Side-chain substitutions in a minibinder against a YbhB/YbcL family protein

The target was the YbhB/YbcL family Raf kinase inhibitor-like protein from a Dependentiae bacterium.

Target sequence: MLAATSCSVDAFRRRGYKKGTKAKTVTTFVLQSSAFARNGDIPEEYTCDGRDVSPPLRWENVPKETKSFALLCEDPDAVGGKVWVHWVLFNIPANVRDLSADVQASSIGAVEGTTSWRATKYGGPCPPLKKHRYVFTVYALNVPKLQLTTAAKHSALKRAMKEHTLGKAVLIGRYQRPKNRAEKSR

Starting binder sequence: MTKEENEEFLTKLLLAVIALLKATKSEHLKRIYKKQIYQVATFLIADINGGDDDDVDVSFSFD

Here is the predicted structure of the unmutated complex.
Amino acid sequence: MLAATSCSVDAFRRRGYKKGTKAKTVTTFVLQSSAFARNGDIPEEYTCDGRDVSPPLRWENVPKETKSFALLCEDPDAVGGKVWVHWVLFNIPANVRDLSADVQASSIGAVEGTTSWRATKYGGPCPPLKKHRYVFTVYALNVPKLQLTTAAKHSALKRAMKEHTLGKAVLIGRYQRPKNRAEKSR
Amino acid sequence: MTKEENEEFLTKLLLAVIALLKATKSEHLKRIYKKQIYQVATFLIADINGGDDDDVDVSFSFD
Repeated sequence: MLAATSCSVDAFRRRGYKKGTKAKTVTTFVLQSSAFARNGDIPEEYTCDGRDVSPPLRWENVPKETKSFALLCEDPDAVGGKVWVHWVLFNIPANVRDLSADVQASSIGAVEGTTSWRATKYGGPCPPLKKHRYVFTVYALNVPKLQLTTAAKHSALKRAMKEHTLGKAVLIGRYQRPKNRAEKSR
Repeated sequence: MTKEENEEFLTKLLLAVIALLKATKSEHLKRIYKKQIYQVATFLIADINGGDDDDVDVSFSFD
């Protein structure tokens, strides 16, 4: 019996999926961050434990005929079993392929809507308990502009996008606050 | 988890974070605890009012 020299989580995950699905062989619309890996930990800088600024994001293989993008960051694991919305961003121009860390939406012609924090800006992970998923989704849209204001919440954005979405790309990060964070600053 | 159990859990969590807020001198930690209080309180109120926080809580689906 030879010891399995390496078993990757990816290999096991692939075997557990539905029959008939090939590995990801399509050059699909992809969202990535230079700050964390897919399903990896979000650095503290982009959370309430740090600077609470938006992470760097980049997307590739954009659907043909894309005229603008929208982006959401959502925590589906929020306490109480509901989704907490951390970022609502839309009217991102078609020529944009990346957002630098701490992007100023107005500087690129984009608009920030209203989050669950009731603010019109990114608010980072701040889970009171446990490690949560933070789901970043970028939507490629076939119109140059949605007729929405900063009052728009994620539901209004999703409704406005429904008939205009050419594709979407998802990146999941995870975060748990440091265990003993308490009061180091006595 | 039943509605009552969830509300009890959220209430206990809320009180715990309020205690942390009261105990710290750190302005950074105060900001964190205020954000967590807001989140937990929002969910608690939504649960008491029948889940009417933000109209629709739509779960993401992959595939």

All structures and binding effects described here were predicted by computation, and none was measured.

The first variant, p.Asp54Leu, changed a binder loop residue that only grazed target Lys153 and His154. Predicted affinity was essentially unchanged, and the starting design remained the baseline. The leucine lay against target Lys82 and Trp84 and formed a backbone hydrogen bond to Arg118, but these contacts brought no evident advantage.

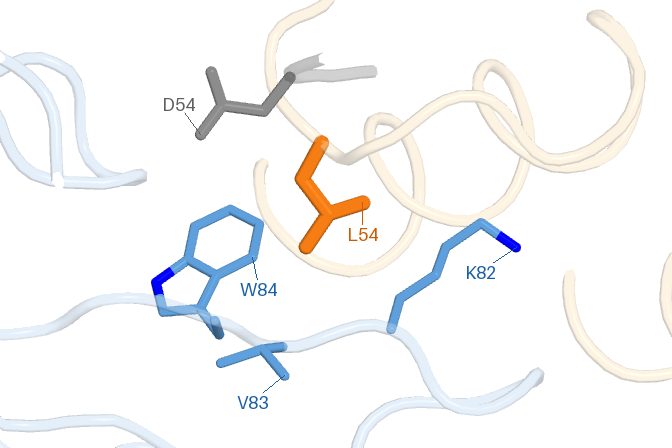
The p.Asp54Leu site near target Lys82, Val83 and Trp84, with the old binder overlaid on the new pose, the old side chain gray, the new one orange and target residues blue. In every panel, a dashed line is a polar contact in that particular model; some don't hold up in repeat predictions, and the text doesn't count them.

In p.Leu13Phe + p.Gln39Glu, the first-helix leucine had rested on target Pro128 and Leu129, and the second-helix glutamine on Trp84 and Trp117. The pair was predicted to diminish binding greatly and was discarded. Phe13 kept the leucine's partners, whereas Glu39 lost Trp117 and came close to target Asp75. Repulsion between the carboxylates was a plausible cause, although the bulkier ring at position 13 may also have fitted poorly.

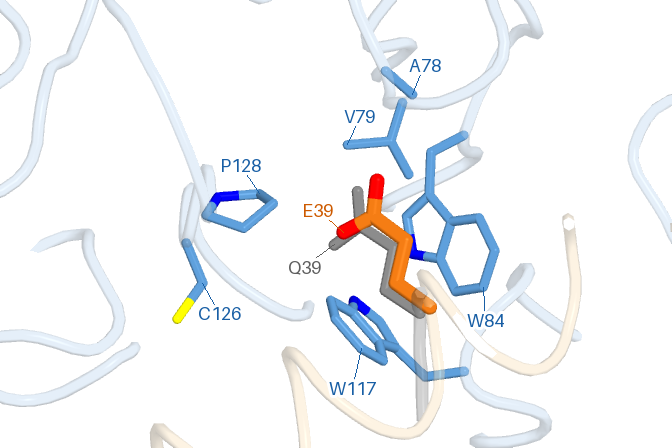
The p.Gln39Glu site with target Val79, Trp84, Trp117 and Pro128.

The substitution p.Asp53Ile replaced a loop aspartate that had only marginal contact with target Arg118. Predicted affinity was higher, and this variant became the baseline. Ile53 packed against target Trp84 and made a backbone hydrogen bond to Arg118, while binder Asp54 settled against target Lys153. A branched hydrocarbon probably suited the indole surface better than a carboxylate, which is costly to strip of water.

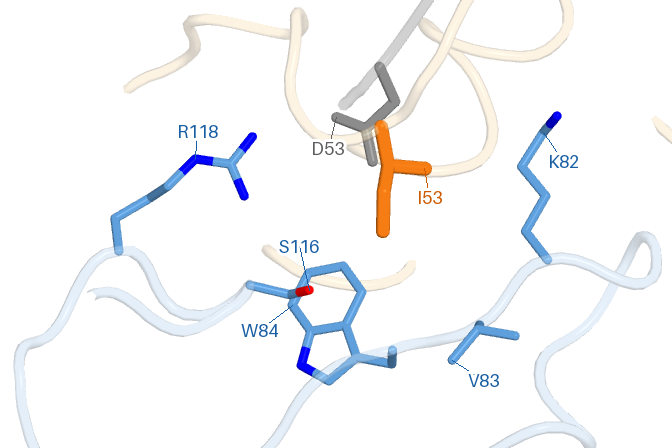
The p.Asp53Ile site with target Lys82, Trp84 and Arg118.

Next, p.Asp54Glu lengthened a residue that now packed on target Lys153 and hydrogen-bonded to its backbone and to His154. The predicted effect was neutral, so the baseline stood. Glu54 still touched Lys153 and formed hydrogen bonds with target His154 and Ser155. Exchanging one set of polar contacts for another apparently made little difference.

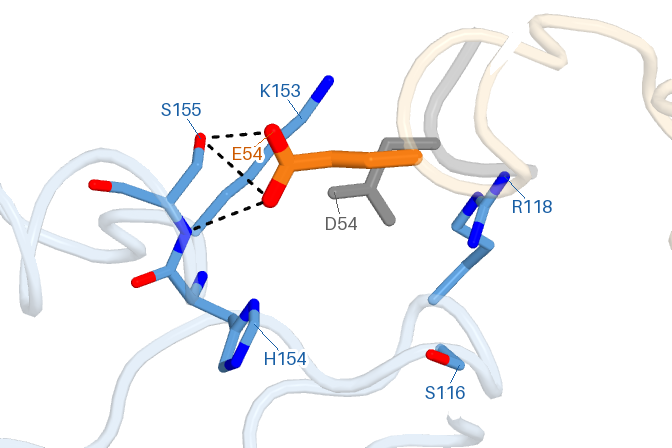
The p.Asp54Glu site with target Lys153, His154 and Ser155.

With p.Ile53Gly, the binder gave up the side chain that lay on target Trp84. This variant was expected to be a weaker binder and was dropped. The backbone hydrogen bond to target Arg118 survived, but the Trp84 contact disappeared, and binder Asp54 lost its packing on Lys153 and its bond to His154. The isoleucine side chain therefore seemed to matter, both for covering the tryptophan and perhaps for steadying the loop.

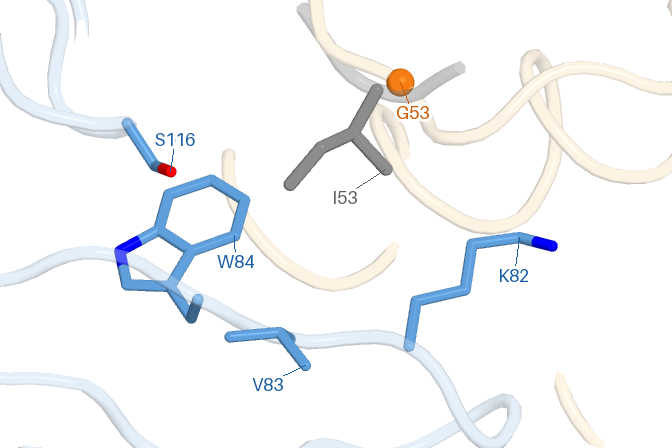
The p.Ile53Gly site with target Lys82, Val83 and Trp84.

The variant p.Leu10Met + p.Asp54Asn altered a first-helix contact with target Val79 and the loop contact with Lys153 and His154. It ranked worse and was not kept. Met10 still reached Val79, but Asn54 retained only the backbone hydrogen bond to Lys153. Either the reduced loop contact or the greater flexibility of methionine could have been responsible.

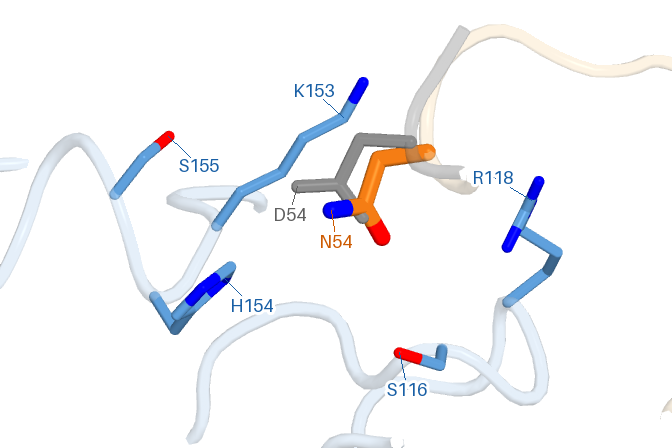
The p.Asp54Asn site with target Lys153, His154 and Ser155.

Two aromatic residues of the second helix changed in p.Tyr38Phe + p.Phe43Glu. The tyrosine had touched target Trp84, Trp117 and Arg118, and the phenylalanine Ala78, Lys82 and Trp84. Together the substitutions were predicted to boost binding, and both entered the baseline. Phe38 kept the same partners without a hydroxyl, while Glu43 preserved the old contacts and added packing and a backbone hydrogen bond at target Gly80. A polar group may have suited this loop's accessible backbone, though the two contributions could not be separated.

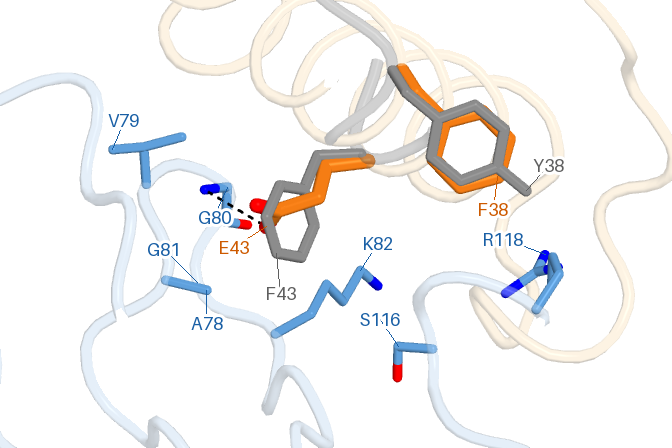
The p.Phe43Glu and p.Tyr38Phe sites with target Ala78, Gly80, Lys82 and Arg118.

In p.Lys25Asp + p.Val58Ile, neither original loop residue had a persistent contact with the target. Predicted affinity stayed about level, and the baseline was retained. The replacements made no lasting contacts either, consistent with both positions lying outside the interface.

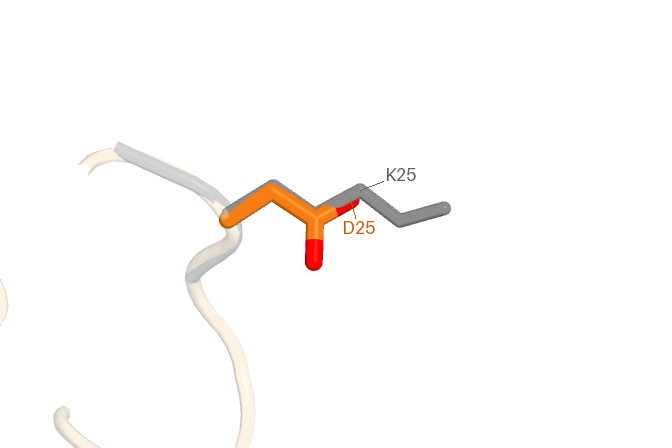
The p.Lys25Asp site, with no target residue near enough to be drawn.

The pair p.Glu43Gln + p.Ser61Asn changed the glutamate bonded to target Gly80 and a loop serine that lay clear of the target. The predicted effect was positive, and both were carried forward. Gln43 hydrogen-bonded to the backbone of target Val79 and Lys82. Nearby, binder Asn6 met target Gly80, and binder Ala46 and Asp47 engaged Lys82, the latter through a salt bridge. Asn61 made no steady contact, so the likelier explanation, though not tested alone, was the glutamine amide, which can both donate and accept hydrogen bonds.

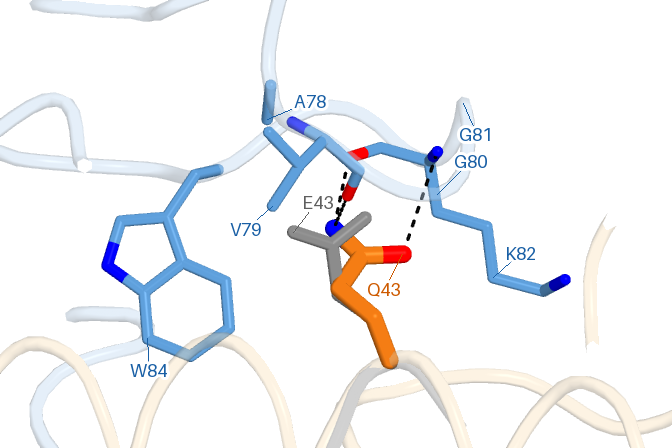
The p.Glu43Gln site with target Val79, Gly80 and Lys82.

The variant p.Leu13Gly + p.Asp54Gly removed side chains that had packed on target Val79, Pro128 and Leu129 and on target Lys153, respectively. Predicted affinity was far lower, and the variant was set aside. Gly13 lost hold of the target, Gly54 scarcely reached Lys153, and binder Asn6 and Leu10 came away from target Gly80. Emptying a hydrophobic contact, with a residue that also destabilizes helices, probably accounted for much of the loss, though the loop change may have contributed.

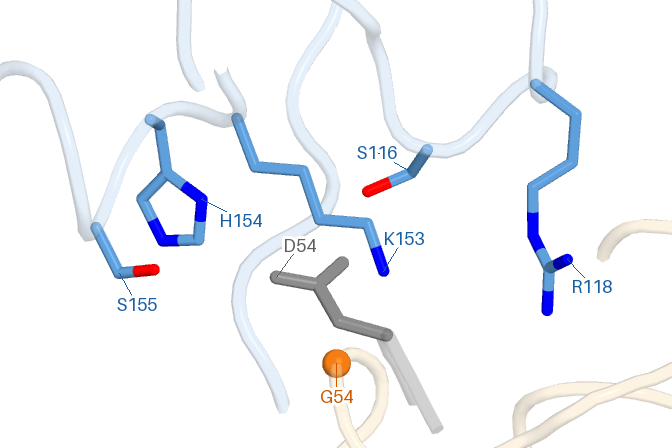
The p.Asp54Gly site with target Arg118, Lys153 and His154.

In p.Gln39Tyr + p.Gln43Glu, the first glutamine had lain on target Trp84 and Trp117, and the second had bonded to the backbone of Val79 and Lys82. The variant ranked worse, leaving the baseline in place. Tyr39 added contacts with target Ala78 and Pro128, but Glu43 made neither backbone bond, and the first helix lost its contacts with target Gly80. This fitted a preference for an amide at position 43, since a carboxylate cannot donate hydrogen bonds, although crowding by the tyrosine remained possible.

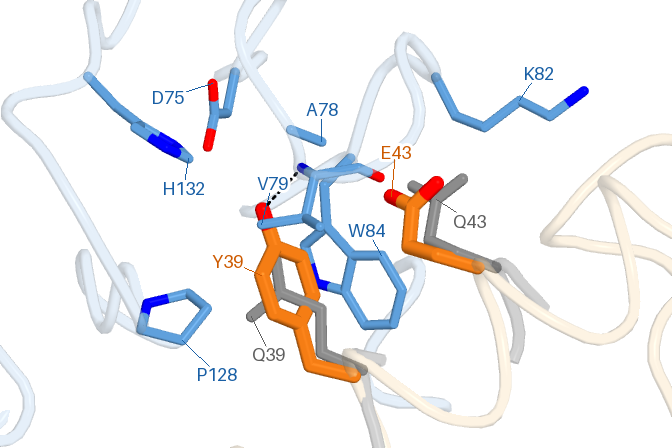
The p.Gln43Glu and p.Gln39Tyr sites with target Ala78, Val79, Lys82, Trp84 and Pro128.

The substitutions p.Phe9His + p.Gln39Met replaced a first-helix ring resting on target Leu129 and the glutamine against Trp84 and Trp117. They were predicted to leave binding much the same and were not adopted. His9 had no stable target contact, while Met39 kept both tryptophans. Unless opposing effects cancelled, the Phe9 contact mattered little and methionine was an adequate stand-in for glutamine.

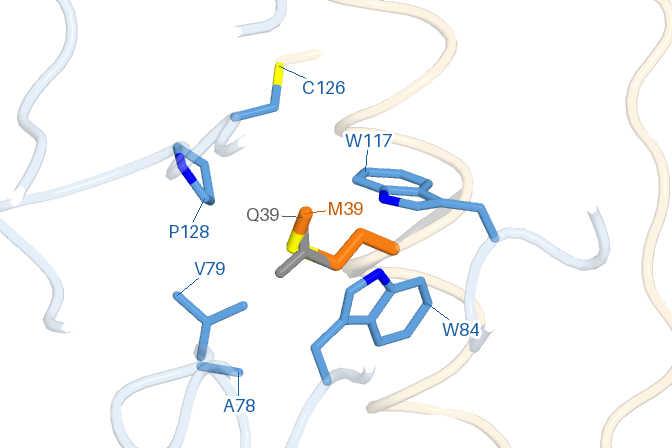
The p.Gln39Met site with target Trp84, Trp117 and Pro128.

With p.Leu13Arg + p.Asp47Glu, the changes fell on the leucine against target Val79, Pro128 and Leu129 and on the aspartate paired with target Lys82. The result was expected to be a much weaker binder and was rejected. Arg13 lost Leu129, Glu47 failed to keep the salt bridge, and several contacts with target Gly80 vanished. A charged group was probably ill suited to the nonpolar patch, and the lost ion pair may have added to the cost.

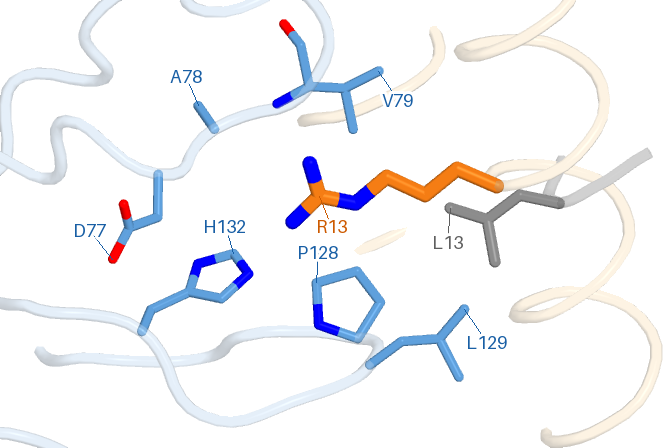
The p.Leu13Arg site with target Val79, Pro128 and Leu129.

The variant p.Leu29Asp + p.Gln39Met changed a second-helix leucine that merely brushed target Arg177 and Ala182, along with the glutamine on the two target tryptophans. It ranked about the same, and the baseline held. Asp29 formed a salt bridge with target Lys179, and Met39 again kept Trp84 and Trp117. The new ion pair may have been too exposed to water to add much.

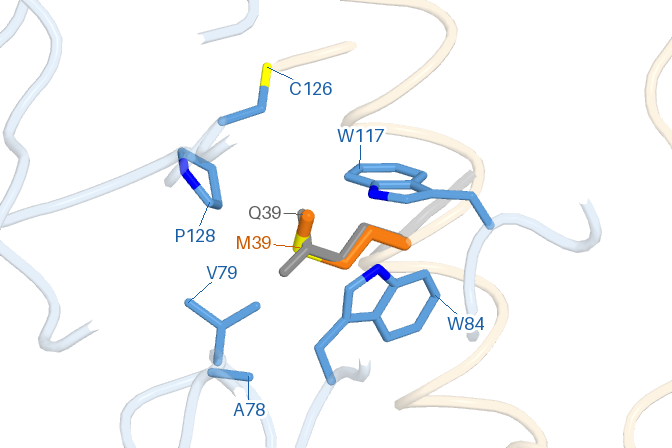
The p.Gln39Met site with target Val79, Trp84 and Trp117.

In p.Gln43Phe + p.Asp47Asn, the original residues had supplied hydrogen bonds to the target Val79 and Lys82 backbone and the salt bridge to Lys82. The predicted effect was negative, and neither substitution was retained. Phe43 packed on target Ala78, Val79, Lys82 and Trp84 without those bonds, Asn47 lost contact, and binder Asn6 left target Gly80. Nonpolar packing apparently could not make up for the lost polar network.

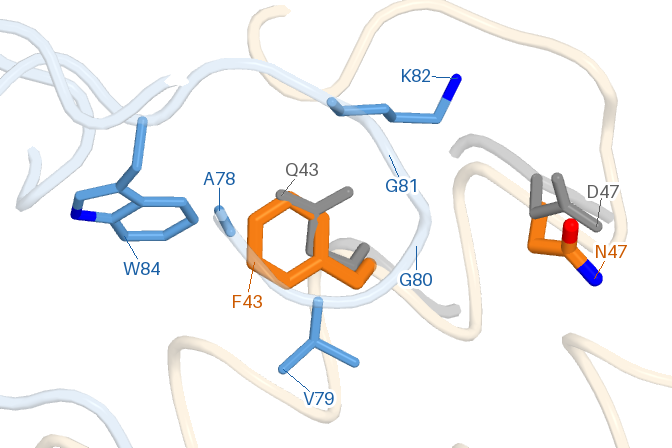
The p.Gln43Phe and p.Asp47Asn sites with target Ala78, Val79, Lys82 and Trp84.

The best design overall carried p.Tyr38Phe + p.Phe43Gln + p.Asp53Ile + p.Ser61Asn relative to the start. It ranked far better than the starting binder, and its interface was predicted with confidence.

Final binder sequence: MTKEENEEFLTKLLLAVIALLKATKSEHLKRIYKKQIFQVATQLIADINGGDIDDVDVSFNFD

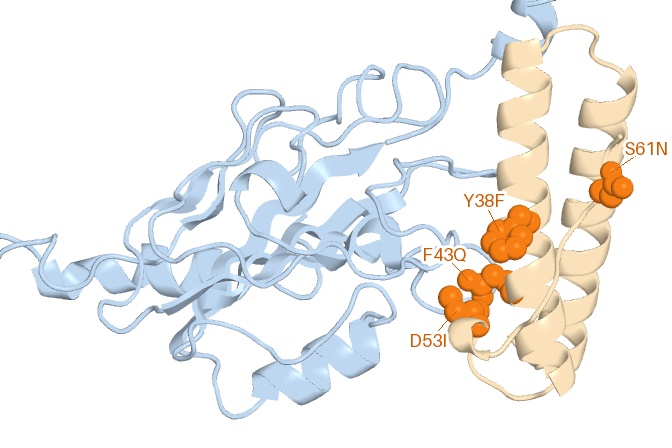
The final complex, with the target pale blue, the binder pale orange and the side chains that differ from the start as orange spheres.

The predictions favored a binder that covered the target's nonpolar surfaces and offered polar partners to the loop from Val79 to Lys82. Target Trp84 was best met by isoleucine at binder position 53, alongside Phe38 and an uncharged, flexible glutamine or methionine at 39, both also touching Trp117. Leucine was favored at 13, against target Val79, Pro128 and Leu129. The target loop was best served by glutamine at 43 and aspartate at 47. The final model also retained binder Lys35 paired with target Asp52 and binder Gln36 bonded to the Cys126 and Pro127 backbone, though neither was varied.

The predictions argued against glycine at 53, an acid at 39 near target Asp75, and loss of the polar contacts at 43 and 47. Every variant with phenylalanine, glycine or arginine at 13 fared far worse, though each carried a second substitution. Positions 9, 25, 29 and 58 appeared tolerant, as did 54 toward leucine or glutamate, and added contacts alone did not ensure higher predicted affinity.